Editing a minibinder against a Flavobacterium lipocalin-like domain-containing protein

The target was a lipocalin-like domain-containing protein from Flavobacterium, possibly a single domain of it.

Target sequence: MKKLLSLSFLFIVFAANAQIKVAKAEAKPIIIGKTGTTSLNTVEVTKTGDLVTFKYQNDNKPQVAEFKTFSFRDIDGALEGFYGLIIEGFTNLPKEDIKIELPKETVNLQYTKSMNIARVKMKISYNNGDEGGVTVWLTKKQIDAIFGKS

Starting binder sequence: SEREEEIENLRFHIAFHEENIRNDEEFLGEIEAALLLYGAASEENPAEYAKGQEDAEDLRQQIAAYREIVAGLRRELAALQ

Predicted structure:
Amino acid sequence: MKKLLSLSFLFIVFAANAQIKVAKAEAKPIIIGKTGTTSLNTVEVTKTGDLVTFKYQNDNKPQVAEFKTFSFRDIDGALEGFYGLIIEGFTNLPKEDIKIELPKETVNLQYTKSMNIARVKMKISYNNGDEGGVTVWLTKKQIDAIFGKS
Amino acid sequence: SEREEEIENLRFHIAFHEENIRNDEEFLGEIEAALLLYGAASEENPAEYAKGQEDAEDLRQQIAAYREIVAGLRRELAALQ
Repeated sequence: MKKLLSLSFLFIVFAANAQIKVAKAEAKPIIIGKTGTTSLNTVEVTKTGDLVTFKYQNDNKPQVAEFKTFSFRDIDGALEGFYGLIIEGFTNLPKEDIKIELPKETVNLQYTKSMNIARVKMKISYNNGDEGGVTVWLTKKQIDAIFGKS
Repeated sequence: SEREEEIENLRFHIAFHEENIRNDEEFLGEIEAALLLYGAASEENPAEYAKGQEDAEDLRQQIAAYREIVAGLRRELAALQ
């Protein structure tokens, strides 16, 4: 008799749980860093879970207000590694682009120096065939800001 | 309203291009300051000085192009206000 009551209670619990589906909470993006004025960000880096997203003003089309993105997962310190590659470029000032291959994009880092002022431009090619994009020229100080470095 | 939305869209596009101008003006200011310093000693590195002058002129032309776009957008905005 008591075991049959326990089985009936088990069925009631299952019926109640069949209507309860826990929606997976979507992680809120965390701003890693940004550069730009109070009006708009020239480049912004966010992280949602392990997904790092760069949102940038596309400088290929100055007549159109267009933002583009590229992203990668921060596995094995990939974000800090990306920062390190950019900073090595400021140290070395290579004449040829530094090519960084991401899962869905390729980022070419182009360096220039004028009157001892070094700058980098990120040139993004999209593997899916979408039109490429470029950032404005960025100083080391601006790179430090977008990666959350003081 | 549609008019208010159009006004806000124009303000967004103006702000977008003004940010590009401000970024370029910061770089131009740094180059111009360096040229002024090296202008006093330009005989020591005339090729770098000439390149710096070219870079500054390219930035001036790019800023002028952005300013023309902004001026057009501001005229459109004024017509709605």

All structures and binding changes described here were computed, not measured.

The first mutant combined F16→R, F27→E, N45→G and D55→Q. Binder F16 had touched target Q57, A65, E66 and F67, binder F27 had rested on target R119, W137 and T139, and binder D55 had hydrogen-bonded to target S114. The binder's loop residue N45 had no steady partner. The result was a poorer predicted binder, so the starting design remained the parent, the base for further edits. The mutant could not be placed reliably on the target. Trading two aromatic rings for charges may have hurt, but no edit was isolated.

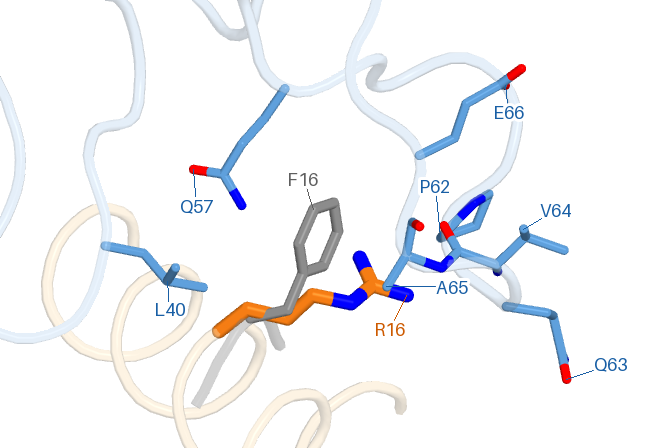
F16→R is overlaid on the parent's pose near target Q57, A65 and E66, with the old side chain gray, the new orange and target residues blue. Only one of the repeated predictions is pictured each time, with dashes for its possible hydrogen bonds; the text follows the consensus of the predictions, so the two can differ.

Y38→E replaced a ring in the binder's first helix that lay against target M115. It was predicted to be tolerated, with no clear gain, and the parent stayed. Glutamate still touched that methionine, suggesting the ring was dispensable.

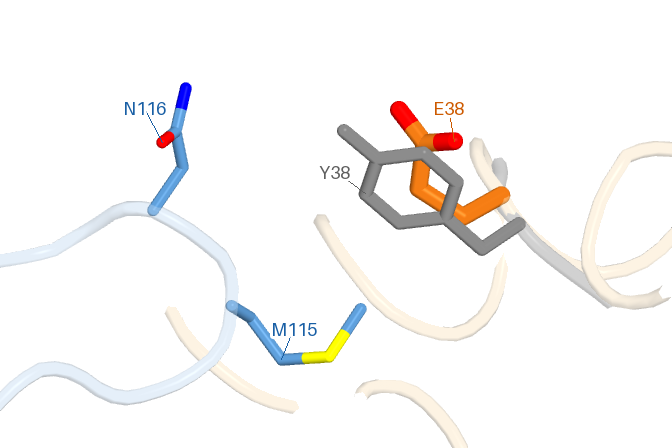
Y38→E is shown beside target M115 and N116.

E30→K reversed the charge of a first-helix residue that only grazed target I117. The edit was predicted to be severely damaging and was dropped. No dependable bound arrangement emerged, and so slight an original contact did not explain the loss.

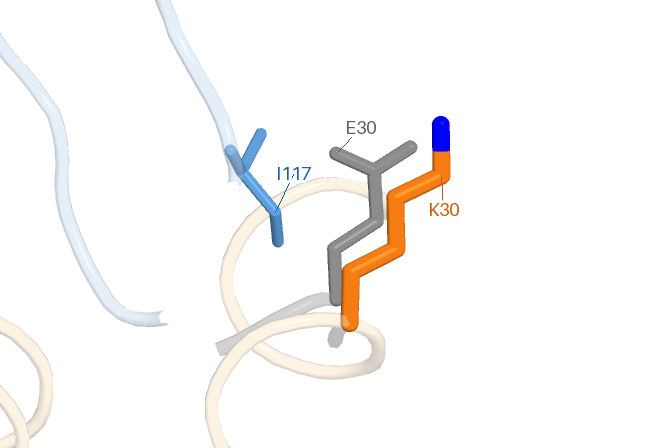
E30→K is shown beside target I117.

N20→K lengthened a first-helix side chain that had just reached target Q57 and V136. Predicted to be advantageous, it entered the parent. Lysine lay against target Q57 and D59, formed a salt bridge with the latter and hydrogen-bonded to the target's N58 backbone, so greater reach probably helped. Binder E30 also gained a salt bridge to target R119, a possible clue to the cost of reversing its charge.

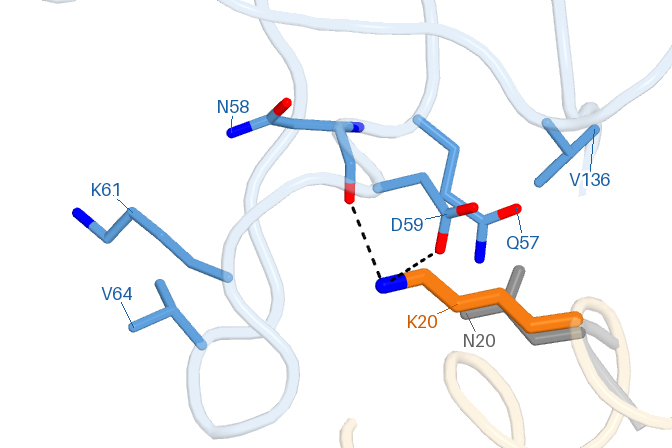
N20→K is shown among target Q57, N58, D59 and V136.

H13→L put an aliphatic side chain where histidine had rested on target A65. This mutant was a poorer predicted binder and was set aside. Leucine scarcely met the alanine, perhaps because its branched shape fitted less well than the flat, polar ring.

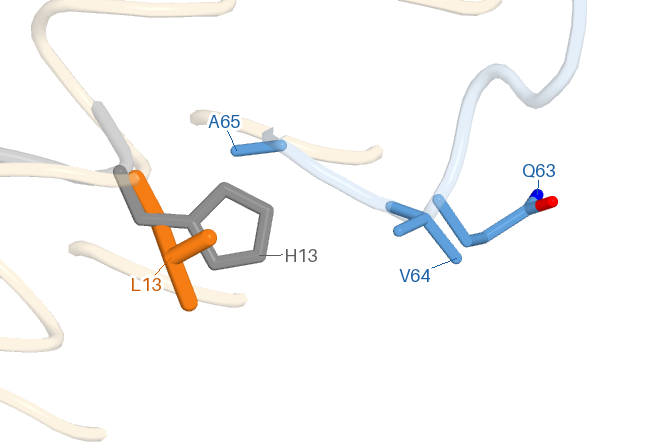
H13→L is shown near target Q63, V64 and A65.

I31→Y enlarged a first-helix residue touching target S114. Predicted binding was essentially unchanged, and isoleucine stayed. Tyrosine reached target M115, I117 and R119, hydrogen-bonding to the arginine, but binder F16, N23 and F27 each gave up contact with the target. The gains and losses may have cancelled.

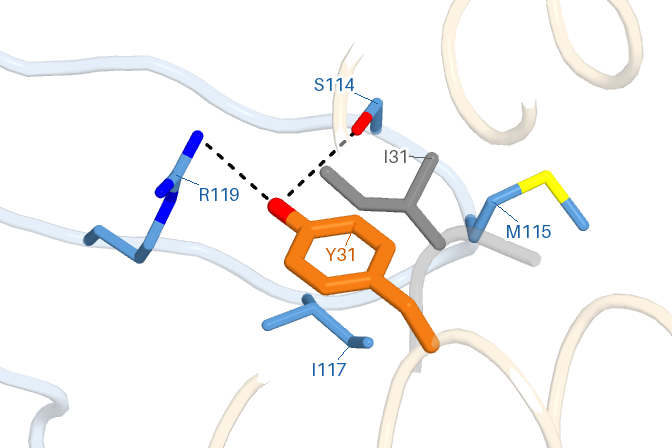
I31→Y is shown with target S114, M115, I117 and R119.

N23→E placed an acid where asparagine had hydrogen-bonded to target Q142 and the backbone of target W137. It was predicted to be damaging and was not kept. Glutamate bonded instead to target T35 and T42, while binder F16 and H17 lost their hydrogen bonds to target Q57 and P62, respectively. The new partners may have drawn the helix out of position.

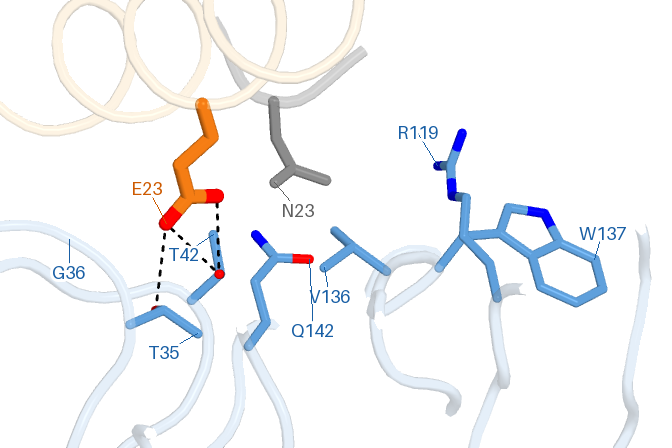
N23→E is shown among target T35, T42, W137 and Q142.

K20→I, N23→E, Y38→F and E48→F came together. Binder K20 had paired with target D59, binder N23 had bonded to target W137 and Q142, and binder Y38 and, faintly, E48 had touched target M115. A far poorer predicted binder resulted, leaving the parent in place. Both phenylalanines met the methionine, but binder positions 20 and 23 hardly engaged the target, and binder F16 lost contacts. N23→E plausibly contributed, given its effect alone.

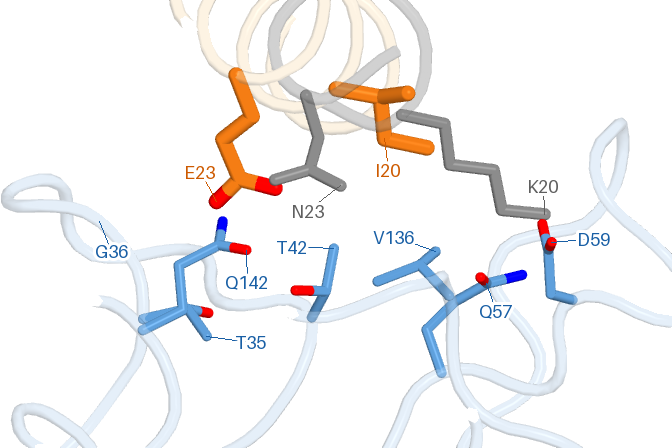
K20→I and N23→E are shown near target T42, D59, V136 and Q142.

The next mutant carried N23→D, F27→N, Y38→F and Y49→L. In the parent, N23 bonded to target W137 and Q142, binder F27 covered target I117, R119 and W137, and binder Y38 and, marginally, Y49 met target M115. The set was predicted to be severely damaging and was discarded. Aspartate lost the hydrogen bonds, and binder N27 retained only target R119, while the other two edited positions kept similar contacts. Either loss could have mattered.

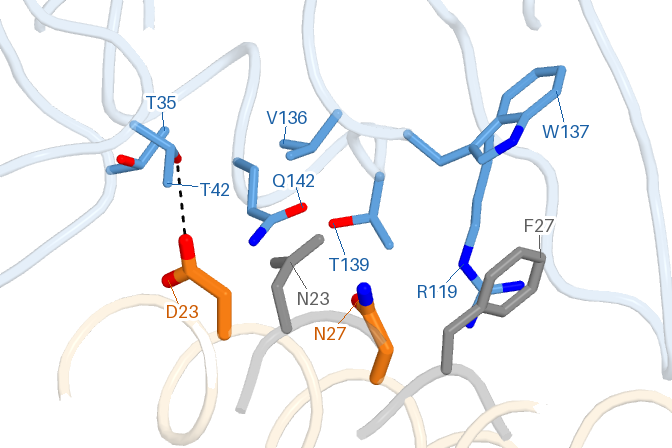
F27→N and N23→D are shown near target R119, W137 and Q142.

K20→A, E30→R, I31→V and Y66→F altered both helices. Binder K20 and E30 had formed salt bridges with target D59 and R119, binder I31 had touched target S114, and binder Y66 had hydrogen-bonded to target D59. Predicted binding fell sharply, and the parent stood. No trustworthy complex was obtained. Removing several polar pairings at once was a plausible cause, though their shares could not be separated.

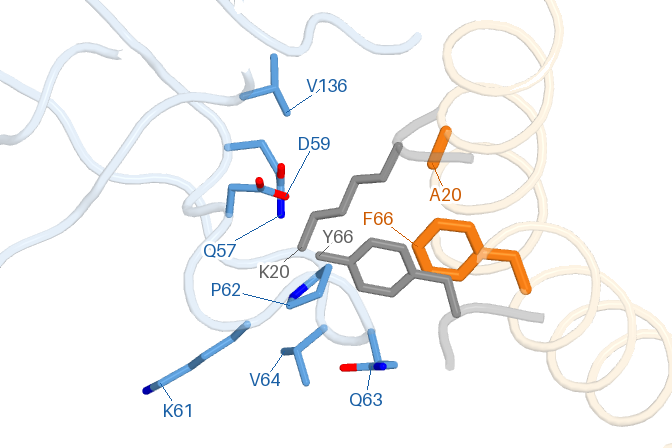
K20→A and Y66→F are shown near target Q57, D59 and P62.

K20→I, made alone, replaced the lysine that engaged target Q57, N58 and D59. This was a better predicted binder and became the parent. Isoleucine sat against target D59 and V136, and binder N23 also settled on that valine, although binder D24 came near the like-charged target D59. Since both lysine and isoleucine improved on asparagine, nonpolar packing here probably mattered more than charge.

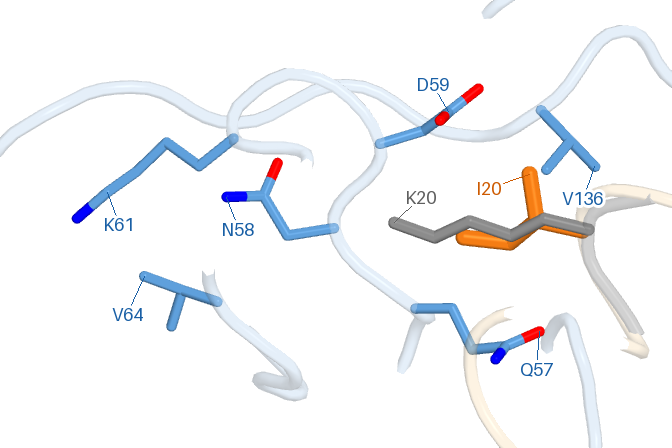
K20→I is shown among target Q57, N58, D59 and V136.

F12→W enlarged a first-helix ring resting on target L40 and F67. The edit was predicted to be highly damaging and was rejected. Tryptophan kept both partners and added target A65, but binder H13 lost that alanine and binder F16 lost its hydrogen bond to target Q57. The extra bulk may have displaced its neighbours.

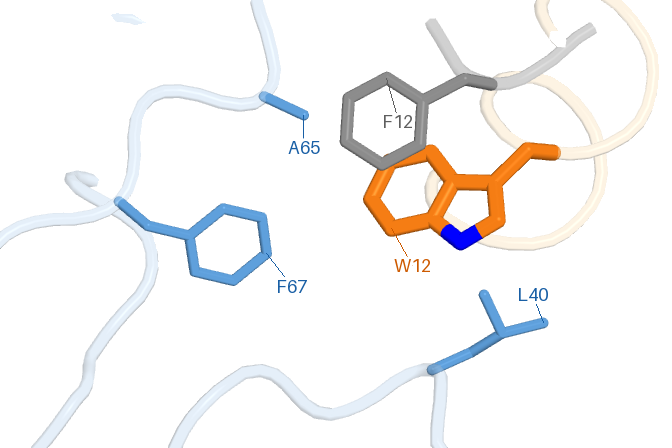
F12→W is shown against target L40, A65 and F67.

F16→V shrank the residue spanning target L40, Q57, A65, E66 and F67. The mutant was a much poorer predicted binder, so phenylalanine stayed. Valine no longer engaged target Q57 or E66, and binder I20 came away from target D59 and V136. The ring seemed to seat this whole stretch of helix.

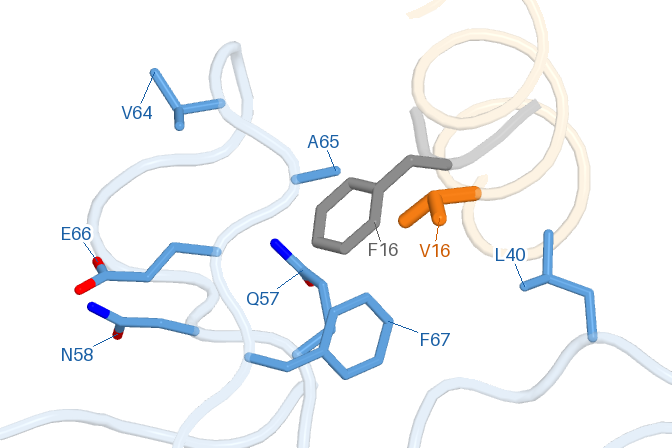
F16→V is shown among target L40, Q57, A65, E66 and F67.

H13→I introduced a beta-branched side chain at the contact with target A65. It was predicted to be severely damaging and was left behind. Isoleucine only brushed target Q63, V64 and A65, and binder F16 and I20 lost contacts. As with leucine, a branched hydrocarbon apparently suited this target loop poorly.

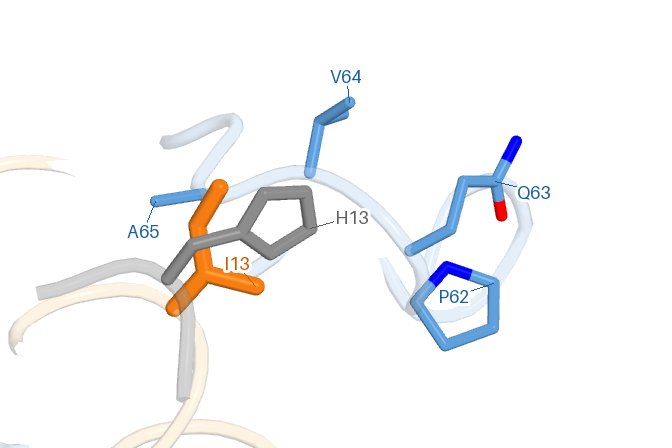
H13→I is shown beside target P62, Q63, V64 and A65.

D55→Q lengthened and neutralized a second-helix residue hydrogen-bonded to target S114. The change was predicted to be tolerated but was not adopted. Glutamine still touched the serine and bonded to target T112 instead, apparently an even exchange.

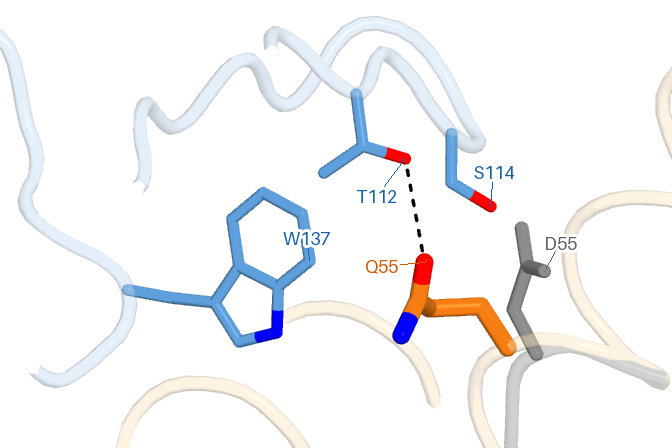
D55→Q is shown with target T112, S114 and W137.

H13→Q, I20→K, N23→H and I31→L all lay along the first helix. The old residues had touched, in order, target A65, target D59 and V136, target V136, W137 and Q142, and target S114. The combination was predicted to be advantageous and became the parent. Glutamine kept target A65, and lysine regained its bonds to target N58 and D59 while also touching target V136. Histidine held the target's W137 backbone without bonding to target Q142, and leucine spanned target S114 and M115. The close approach of binder D24 to target D59 also disappeared. Joining packing with polar bonds may have helped, but no single edit could be credited.

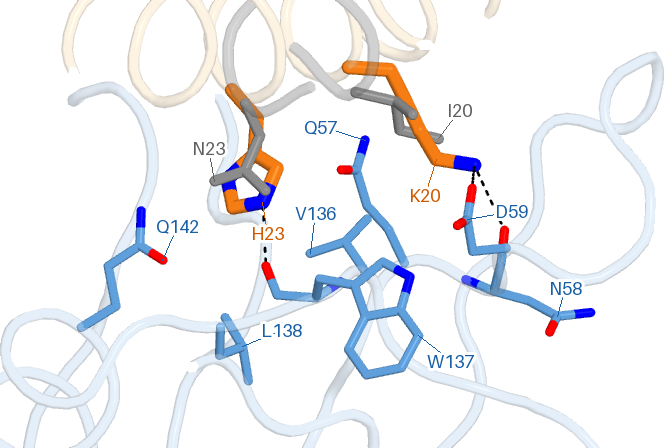
I20→K and N23→H are shown among target N58, D59, V136 and W137.

Y38→A removed the ring lying on target M115. Predicted binding stayed about level, and the parent was retained. Alanine hardly reached the methionine, suggesting that this contact contributed little.

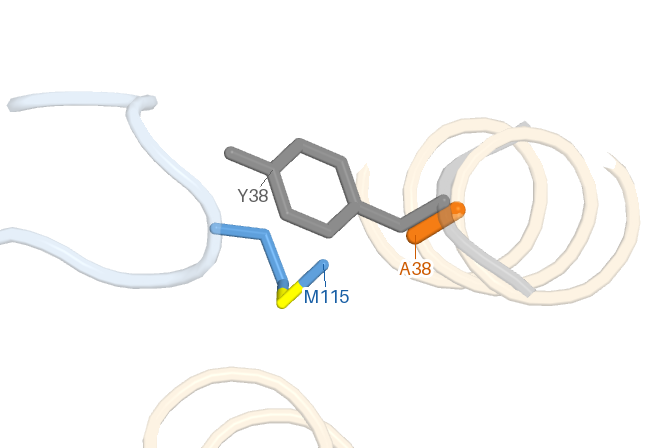
Y38→A is shown beside target M115.

E48→D shortened a second-helix acid that skimmed target M115 and N116. It was predicted to be tolerated, without displacing the parent. Aspartate remained at the fringe of target M115, where there was probably little to lose.

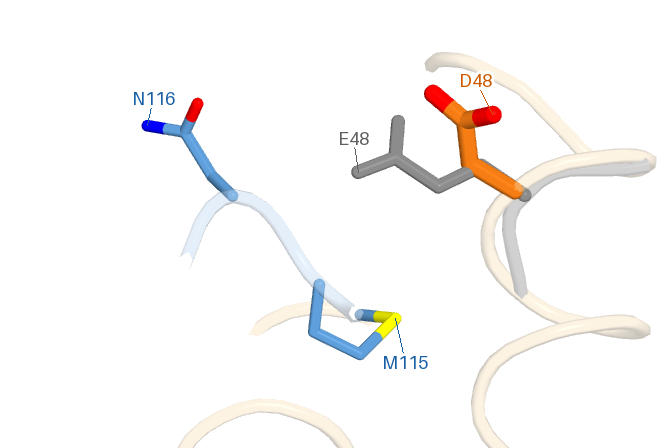
E48→D is shown near target M115 and N116.

F27→E, G52→L, Y66→R and I69→S were made together. Binder F27 had covered target I117 and R119, binder G52 had grazed target S114 and M115, binder Y66 had engaged target D59 and P62, and binder I69 had met target Q63. The mutant was a far poorer predicted binder and was dropped. Its placement on the target was uncertain, so lost aromatic packing and crowding at the former glycine remained only possible explanations.

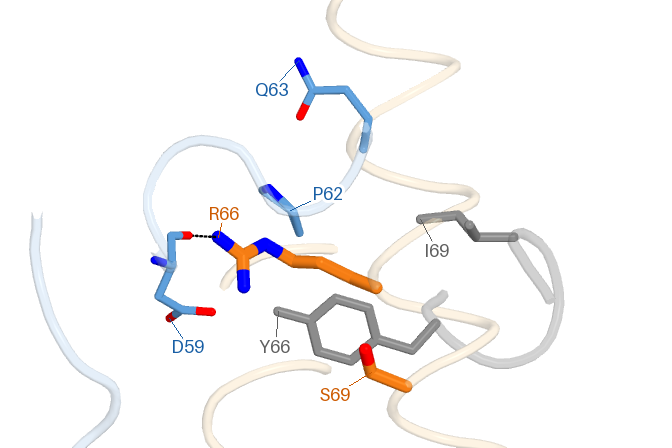
Y66→R and I69→S are shown near target D59, P62 and Q63.

The best design carried H13→Q, N20→K, N23→H and I31→L relative to the start. It was a far better predicted binder than the starting design, with a confidently modelled interface.

Final binder sequence: SEREEEIENLRFQIAFHEEKIRHDEEFLGELEAALLLYGAASEENPAEYAKGQEDAEDLRQQIAAYREIVAGLRRELAALQ

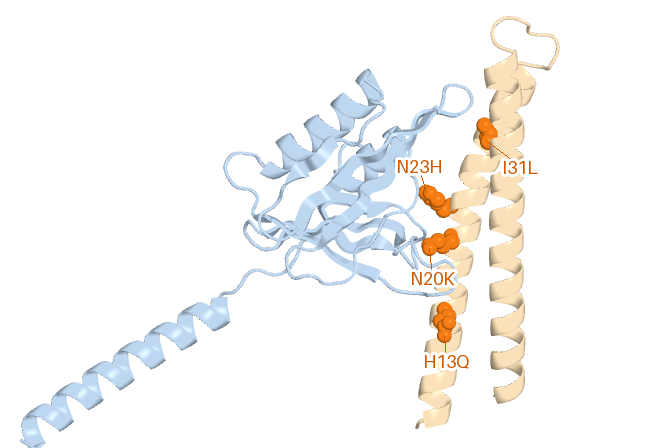
The final complex is shown with the target pale blue, the binder pale orange and side chains differing from the start as orange spheres.

The predictions favored an interface carried mainly by the binder's first helix, with phenylalanines at 12 and 16 against the target's A65 and F67 patch. Binder position 20 did well with lysine or isoleucine reaching target D59 and V136. The leading designs had histidine or glutamine at 13, asparagine or histidine at 23 bonding to the target's W137 backbone, and glutamate at 30. They also kept binder F27 and Y66, although neither was tested alone. Binder positions 31, 38, 48 and 55 were more forgiving. The predictions argued against tryptophan at 12, branched hydrocarbons at 13, a small side chain such as valine at 16, an acid at 23 and a positive charge at 30.